Researcher: The target is the J domain of the chaperone DnaJ from Zymomonas mobilis: DYYSLLEVERTADDKTIKTSYRRLAMRYHPDRNPGDSDAEERFKAISEAYDCLKDPQKRAAYDRYG

The starting design is an antibody Fv: VH: EVQLVQSGGGLVKPGGSLRLSCAASGITYNIPRDSWVRQAPGKGLEWVSVITSLGTINYADSVKGRFTISRDNSKNTLYLQMNSLRAEDTAVYYCARRVLSVSSPDVKYYWGQGTLVTVSS VL: DIQMTQSPSSLSASVGDRVTITCRASQSIGKNLNWYQQKPGKAPKLLIYAANKLESGVPSRFSGSGSETEFTLTISSLHPDDFATYYCQQYPLGSPGTFGQGTKVEIK

In silico complex, binder last:
């Protein structure tokens, strides 16, 4: 679930989503976690969630279809 | 907690097909990585295939083109479709789920009980 | 292909002994290495992840060290429950990991 991955409510506004994404992305960024495969997987997961939820059309589709 | 229950093993002739299932109980809102690992009688562990939470799939060279991993999220079930089976595919097959979360550095591993697949004339 | 080579392939030891098992990777894997314990008829159990991090519930007598290509699992004082086969596994993102061939620890 993209919302739980970003630690936000399903009803969160764009500002809340962006703020949570930036905090998580900083924590797991490859520059701060070189060679760490688990951190890389975390970073890719939060990045995919944000790429979907930051775009109104993608977010609407995700909310409808999952 | 997460529990993995396997089914679908058995005896099959060379060239045959089988589908293994691994049903997970328990809810994860995090980052699962699911794997199939096999162990031939009296031998070591061999990683067979992996599927990540993002759907990235990889296979060991020995099974590539013959085996297909898939996951049905609605049933919380992992599958391994095995085609063109050979005698050397005889093994106990385990499913495994590694879970990460974004809120904790912890890693959790869960394993199924193992399912025997025998490929014999 | 990354090959994982364990040594020794087997060893005999007594309760209370310090046991060291090594694992060598054919190319650098950073710290992306797991150690597993397996007893006959059972699924493997994760002991150590990320080369040196102890899994929850694993006794502190187990420790891991190493990085890049050389890794060590150490049991500081062997317990009766520790007679088992041990495997290392590399796990880079996006590929099936490979296991070492295993190290059987037997009672002397």
């Amino acid at each position: 679930d993209y919302y739980s991955l970003l630690e936000v409510e399903r009803t969160a506004d764009d500002k809340t989503i962006k703020t949570s994404y930036r905090r998580l992305a900083m924590r797991y960024h490859p520059d701060r976690n070189p060679g760490d495969s688990d951190a890389e997987e975390r970073f890719k997961a939060i990045s995919e969630a944000y790429d979907c939820l930051k775009d109104p059309q993608k977010r609407a589709a995700y909310d409808r279809y999952g | 907690e997460v529990q993995l229950v396997q089914s679908g093993g058995g005896l099959v002739k060379p060239g045959g097909s089988l589908r293994l299932s691994c049903a997970a109980s328990g809810i994860t809102y995090n980052i699962p990585r699911d794997s199939w690992v096999r162990q031939a009688p009296g031998k070591g562990l061999e990683w067979v295939s992996v599927i990540t939470s993002l759907g990235t799939i990889n296979y060991a060279d020995s099974v590539k083109g013959r085996f297909t991993i898939s996951r049905d999220n609605s049933k919380n079930t992992l599958y391994l479709q095995m085609n063109s089976l050979r005698a050397e595919d005889t093994a106990v097959y385990y499913c495994a789920r590694r879970v990460l979360s974004v809120s904790s550095p912890d890693v959790k591993y869960y394993w199924g009980q193992g399912t025997l697949v025998t490929v014999s004339s | 292909d990354i090959q994982m080579t364990q040594s020794p392939s087997s060893l005999s030891a007594s309760v209370g002994d310090r046991v060291t098992i090594t694992c060598r990777a054919s190319q650098s894997i950073g710290k992306n290495l797991n150690w597993y314990q397996q007893k006959p008829g059972k699924a493997p159990k994760l002991l150590i992840y990320a080369a040196n991090k102890l899994e929850s519930g694993v006794p502190s007598r187990f420790s891991g060290s190493g990085s890049e290509t050389e890794f060590t699992l150490t049991i500081s004082s062997l317990h009766p429950d520790d007679f088992a086969t041990y495997y290392c596994q590399q796990y880079p993102l996006g590929s099936p990991g490979t296991f070492g061939q295993g190290t059987k620890v037997e009672i002397k």

How does it sit?

Modeller: Numbering each chain sequentially, the heavy chain (HC) lays its CDR-H3 across target L5, Y28 and R42, with HC R33 and R98 facing acidic target residues. The light chain (LC) meets the target around G35 and S37. Both the structures and the effects on binding are computed, not measured.

Researcher: The first trial is HC R98Y/D106S. R98 forms salt bridges with target D38 and E41, and the backbone of D106 hydrogen-bonds to target R42. What happens?

Modeller: Predicted affinity is far lower, and the variant has no reliable placement. Removing a positive charge beside two carboxylates is a plausible cause, though D106S may contribute.

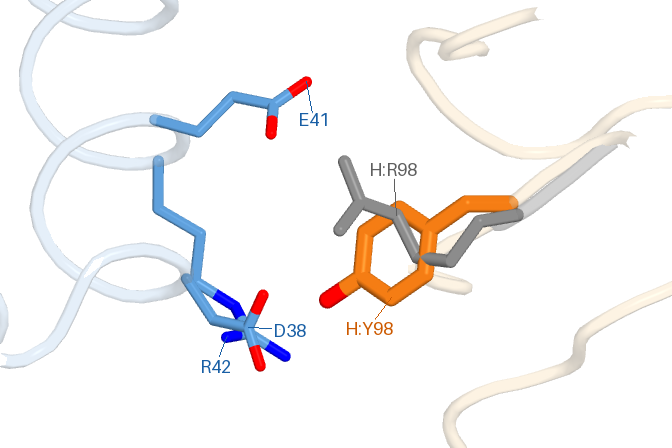
HC R98Y is overlaid on the starting pose near target D38, E41 and R42, with the old side chain gray, the new one orange and target residues blue. Each close-up shows one of several predicted models, with close polar atoms joined by dashes; the description keeps to bonds found in a majority of the models.

Researcher: What about HC L100Q/V102F? L100 rests against target D38, E41 and R42. V102 nestles against target L5, E7 and L24, its backbone bonding to R27 and Y28.

Modeller: The pair is predicted to diminish binding sharply, leaving the pose uncertain. Glutamine makes a greasy contact polar, and phenylalanine may be too large for valine's niche. Either could be responsible.

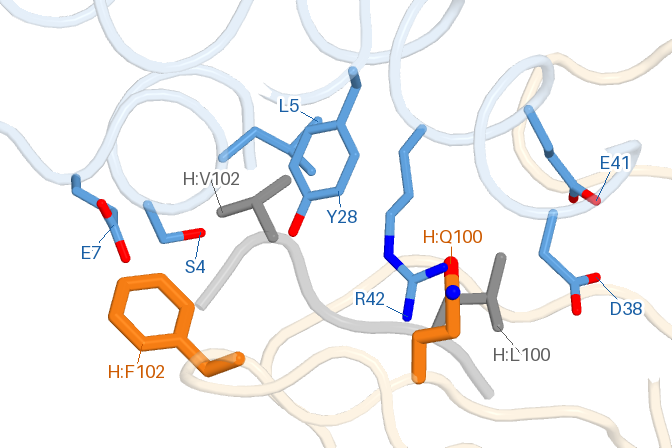
HC L100Q/V102F is overlaid on the starting pose near target L5, Y28, E41 and R42.

Researcher: Next is HC R33N/L100I/S104D. R33 pairs with target E41, L100 lies beside that same residue, and the S104 backbone bonds to target R42.

Modeller: Predicted affinity falls steeply, with no trustworthy pose. Losing a cation and adding an anion probably suits this acidic patch poorly, and isoleucine's branching may also matter.

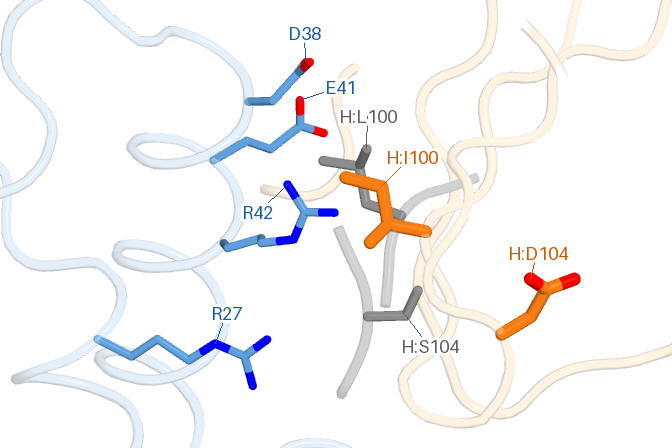
HC L100I/S104D is overlaid on the starting pose near target R27, D38, E41 and R42.

Researcher: And HC N30Y/V102D? N30 only grazes target L5, while V102 sits against target L5, E7 and L24.

Modeller: Modelled binding is much weaker, and the complex cannot be placed with confidence. Aspartate would put a charge between leucines and near a glutamate, which looks costly, but N30Y may share the blame.

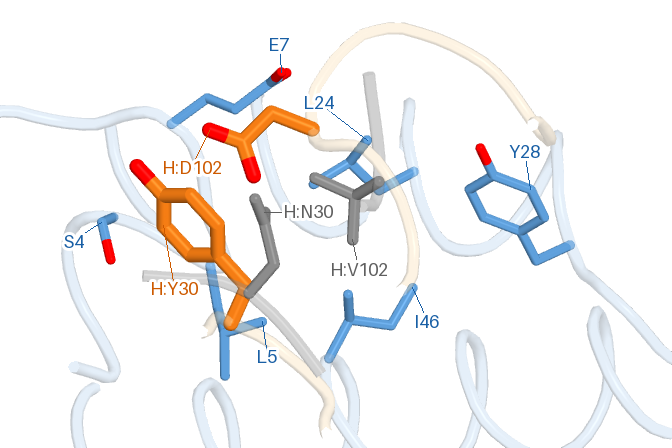
HC N30Y/V102D is overlaid on the starting pose near target S4, L5, E7 and L24.

Researcher: On the LC, take G30Y/P92K. G30 has no consistent contact, and P92 brushes target S37.

Modeller: This is predicted to boost binding and becomes the reference, the design that further replacements build on. LC Y30 lies against target G35 and D36, while K92 still only brushes S37. LC Y91 trades its backbone bond to target S37 for packing and a hydrogen bond with D38. The new ring plausibly helps by covering the exposed loop, though its effect is not isolated.

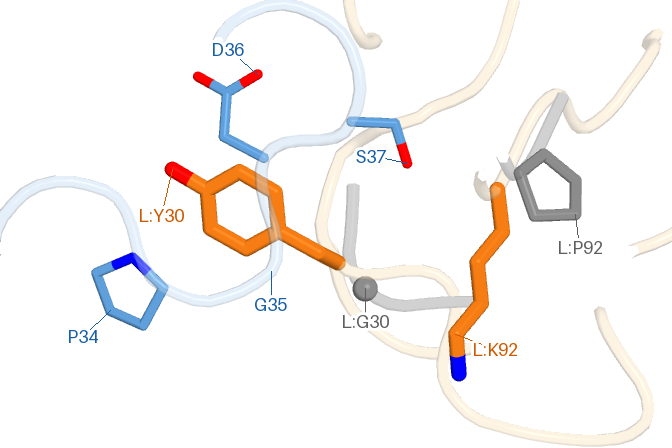
LC G30Y/P92K is shown beside target P34, G35, D36 and S37.

Researcher: Then comes HC S53H/R98K. S53 makes no lasting contact, and in the reference R98 pairs with target E41.

Modeller: Predicted affinity is higher, so both replacements are kept. HC H53 reaches target A45, and K98 forms its salt bridge with target D38. Lysine preserves the charge that tyrosine removed, and histidine adds contact surface; either may supply the gain.

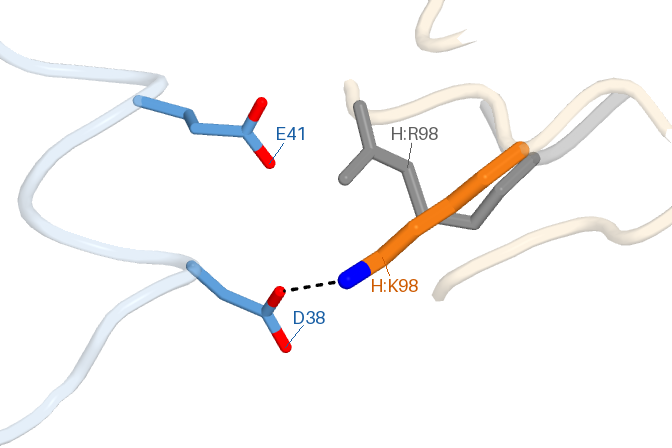
HC R98K is shown with target D38 and E41.

Researcher: How does HC L54V/L100N fare? L54 leans on target K44 and E48, and L100 on target D38, E41 and R42.

Modeller: It is predicted to diminish binding. The shorter V54 scarcely reaches its partners. N100 hydrogen-bonds to target E41, R42 and the D38 backbone, and HC K98 gains a bridge to E41, but HC V102 loses target L5, E7 and R27. The new polar bonds apparently do not repay the lost packing.

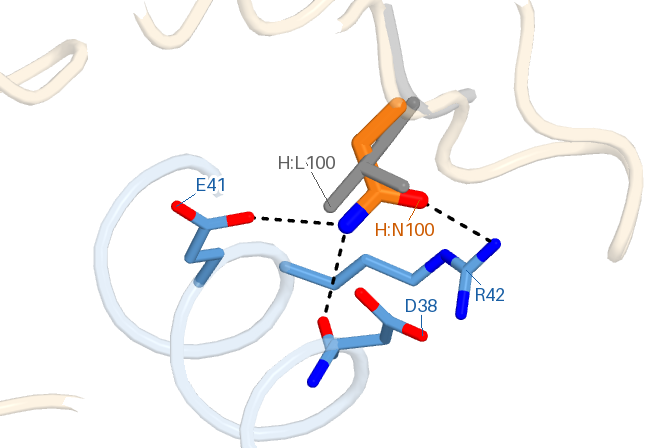
HC L100N is shown with target D38, E41 and R42.

Researcher: Consider HC T52S/P105D/D106E. T52 skims target E41, and the backbones of P105 and D106 bond to target R42.

Modeller: Predicted affinity rises, making this the reference. HC D105 adds a salt bridge to target R27, both backbone bonds persist, and S52 still skims E41. The backbone bond to R27 passes from HC V102 to S103, and LC L93 gains packing against target S37. An acid suits this arginine-rich side, although the replacements cannot be credited separately.

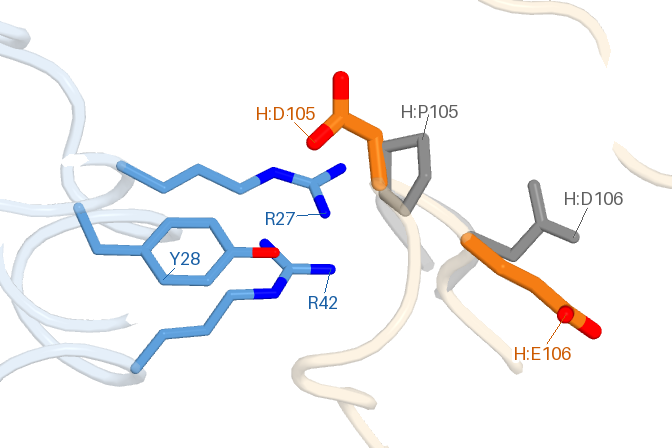
HC P105D/D106E is shown with target R27, Y28 and R42.

Researcher: What of HC N30Y/I31F/S103A? N30 lightly meets target S4 and L5, I31 sits against target L5, R42 and A45, and the S103 backbone bonds to target R27.

Modeller: A large loss of affinity is predicted. Y30 only grazes target L5, F31 adds target E41 to the existing contacts, and A103 loses the R27 bond. That lost bond or crowding by the rings might be responsible, but the contacts hardly explain so large a drop.

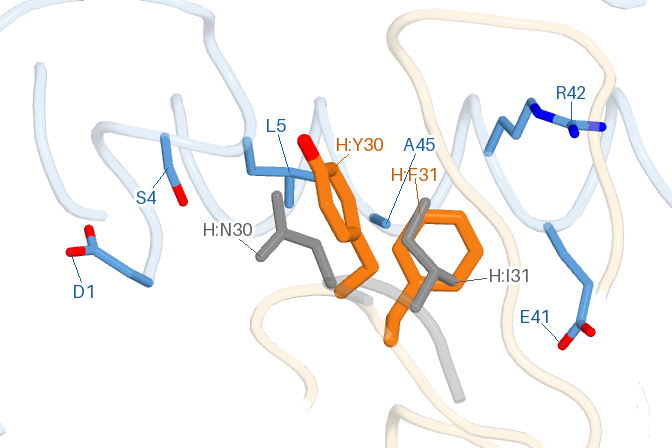
HC N30Y/I31F is shown near target L5, E41, R42 and A45.

Researcher: Now HC N30I/K108S. N30 has its faint contact with target S4 and L5, and K108 has no regular partner.

Modeller: Predicted affinity is lower. Neither new residue holds a contact, so the interface offers little explanation. An effect on loop shape or overall charge is possible.

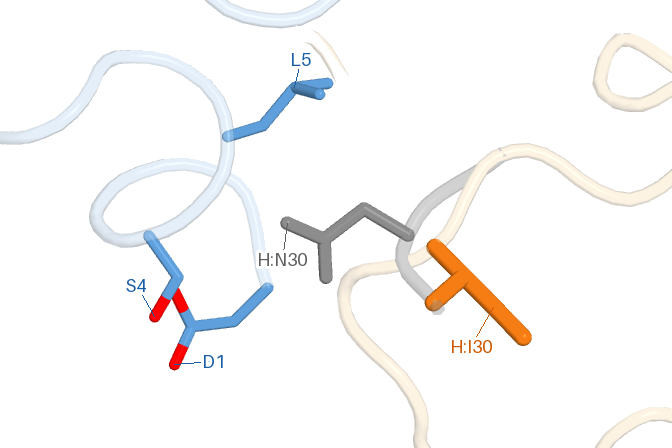
HC N30I is shown near target D1, S4 and L5.

Researcher: Suppose HC N30I comes with LC N32S instead. LC N32 rests on target S37 and hydrogen-bonds to it, including bonds to the backbone of G35 and S37.

Modeller: That is predicted to diminish binding greatly. HC I30 again makes no contact, and LC S32 keeps a bond to target S37 but loses the backbone bonds and packing. The deeper drop than in the previous trial points toward N32S, as serine is probably too short to replace the amide.

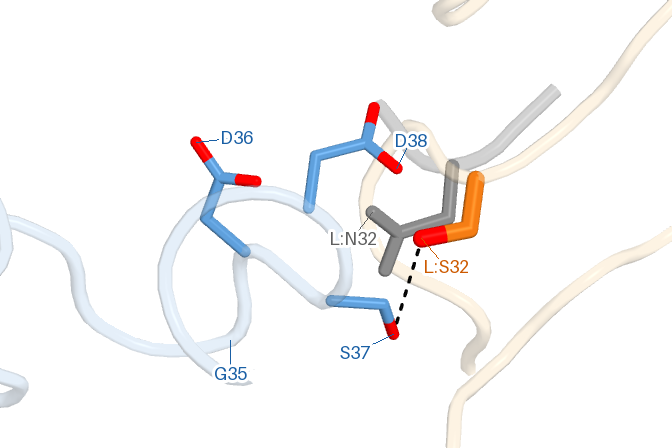
LC N32S is shown with target G35, D36, S37 and D38.

Researcher: In HC S103R/E106P, the old residues bond through their backbones to target R27 and R42, respectively. What is the result?

Modeller: Modelled affinity goes down. Both bonds disappear, as does the bridge from HC D105 to target R27, and R103 merely brushes target E7 and Y28. Arginine may be repelled by R27, and proline may distort the loop.

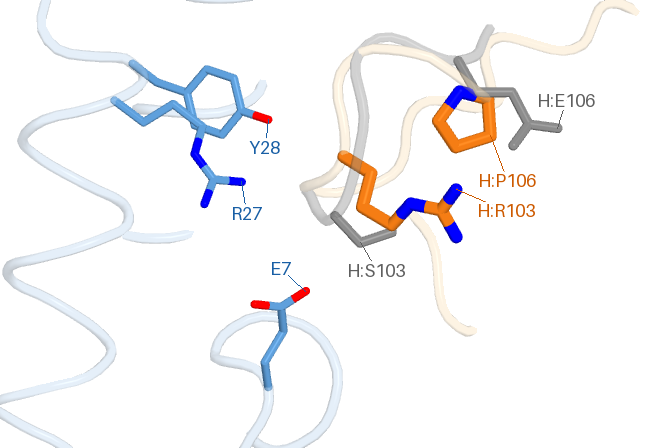
HC S103R/E106P is shown near target E7, R27 and Y28.

Researcher: What about HC D105E with LC Y30H? D105 pairs with target R27 and bonds to R42, while Y30 covers target G35 and D36.

Modeller: Predicted affinity is essentially unchanged, and the reference stays. HC E105 keeps the R42 bond but loses the salt bridge, while HC V102 regains its bond to target R27. LC H30 contacts target G35 and bonds to the P34 backbone. These shifts may offset each other, or the bridge may matter little.

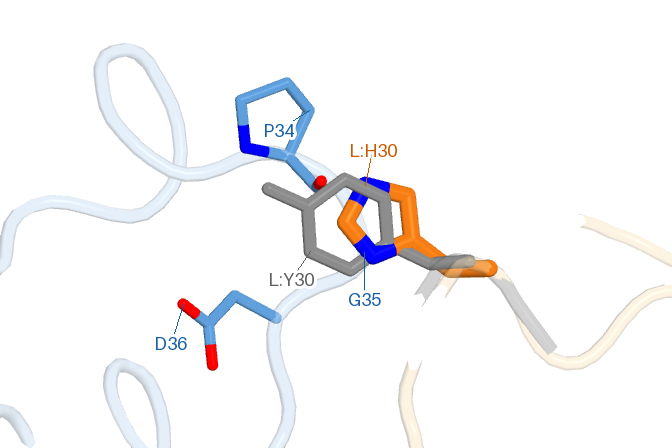
LC Y30H is shown with target P34, G35 and D36.

Researcher: Take HC I31L/R33K. I31 touches target L5, R42 and A45, and R33 both lies against target E41 and forms a salt bridge with it.

Modeller: These conservative replacements are predicted to diminish binding. Both keep the same partners, and LC L93 even gains target E41, so the contacts do not explain it. Exact side-chain shape may count.

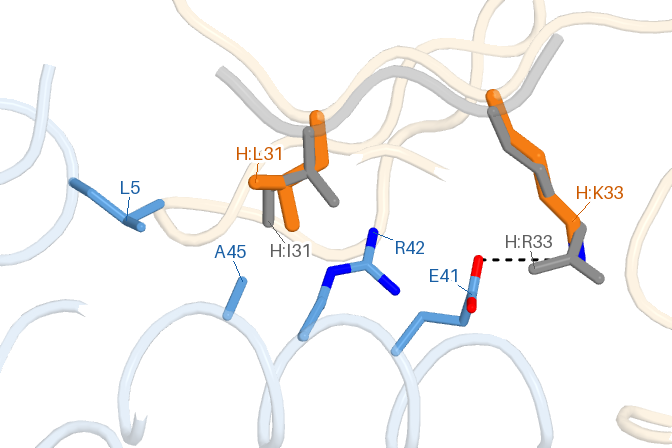
HC I31L/R33K is shown with target L5, E41, R42 and A45.

Researcher: And HC I31L/L100S, where I31 meets target L5, R42 and A45, and L100 meets target D38, E41 and R42?

Modeller: Predicted affinity is much lower. L31 loses target A45, S100 retains only a faint touch on target R42, and HC D105 loses its backbone bond to R42. Since I31L also features in the previous, milder loss, the gap left by serine is the likelier main cause.

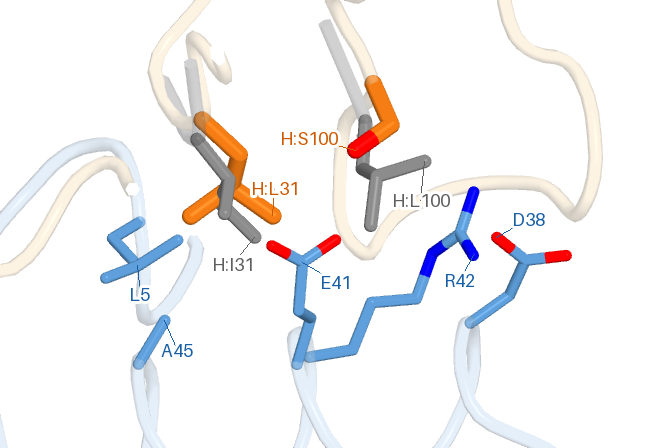
HC I31L/L100S is shown with target L5, D38, E41, R42 and A45.

Researcher: Which design comes out best?

Modeller: The one carrying HC T52S/S53H/R98K/P105D/D106E and LC G30Y/P92K. Its predicted affinity is far higher than the start's, and its modelled interface is confident: VH: EVQLVQSGGGLVKPGGSLRLSCAASGITYNIPRDSWVRQAPGKGLEWVSVISHLGTINYADSVKGRFTISRDNSKNTLYLQMNSLRAEDTAVYYCARKVLSVSSDEVKYYWGQGTLVTVSS VL: DIQMTQSPSSLSASVGDRVTITCRASQSIYKNLNWYQQKPGKAPKLLIYAANKLESGVPSRFSGSGSETEFTLTISSLHPDDFATYYCQQYKLGSPGTFGQGTKVEIK

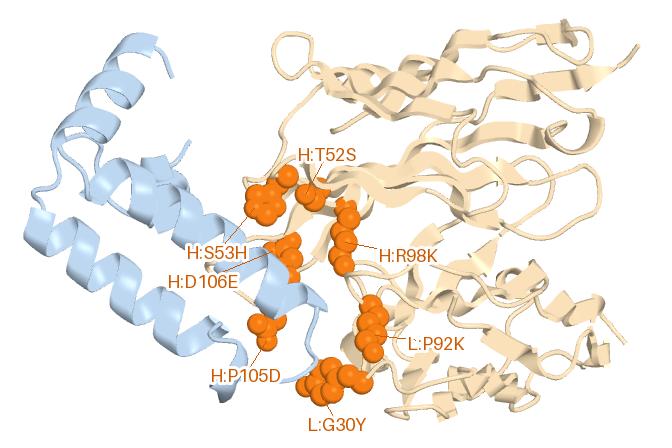
The final complex has the target in pale blue, the binder in pale orange and side chains that differ from the start as orange spheres.

Researcher: So what does this target want from a binder?

Modeller: The predictions favor positive charges, HC R33 and K98, facing target E41 and D38. They favor aliphatic side chains at HC I31, L54, L100 and V102, fitted against target L5, L24, A45 and the stems of nearby charged residues, with HC H53 also reaching A45. They favor a CDR-H3 backbone that bonds to target R27, Y28 and R42, with acids accepted at HC 105 and 106. Over the target loop around G35, they favor tyrosine or histidine at LC 30 and asparagine at LC 32, with LC Y91 and L93 covering target S37.

They argue against removing either positive charge, putting polar residues at HC 100, adding bulk or charge at HC 102, placing proline at HC 106 and shortening LC N32. Every variant that changes HC N30 or I31 also has lower predicted affinity. Because replacements always come in groups, these preferences at single positions remain inferences.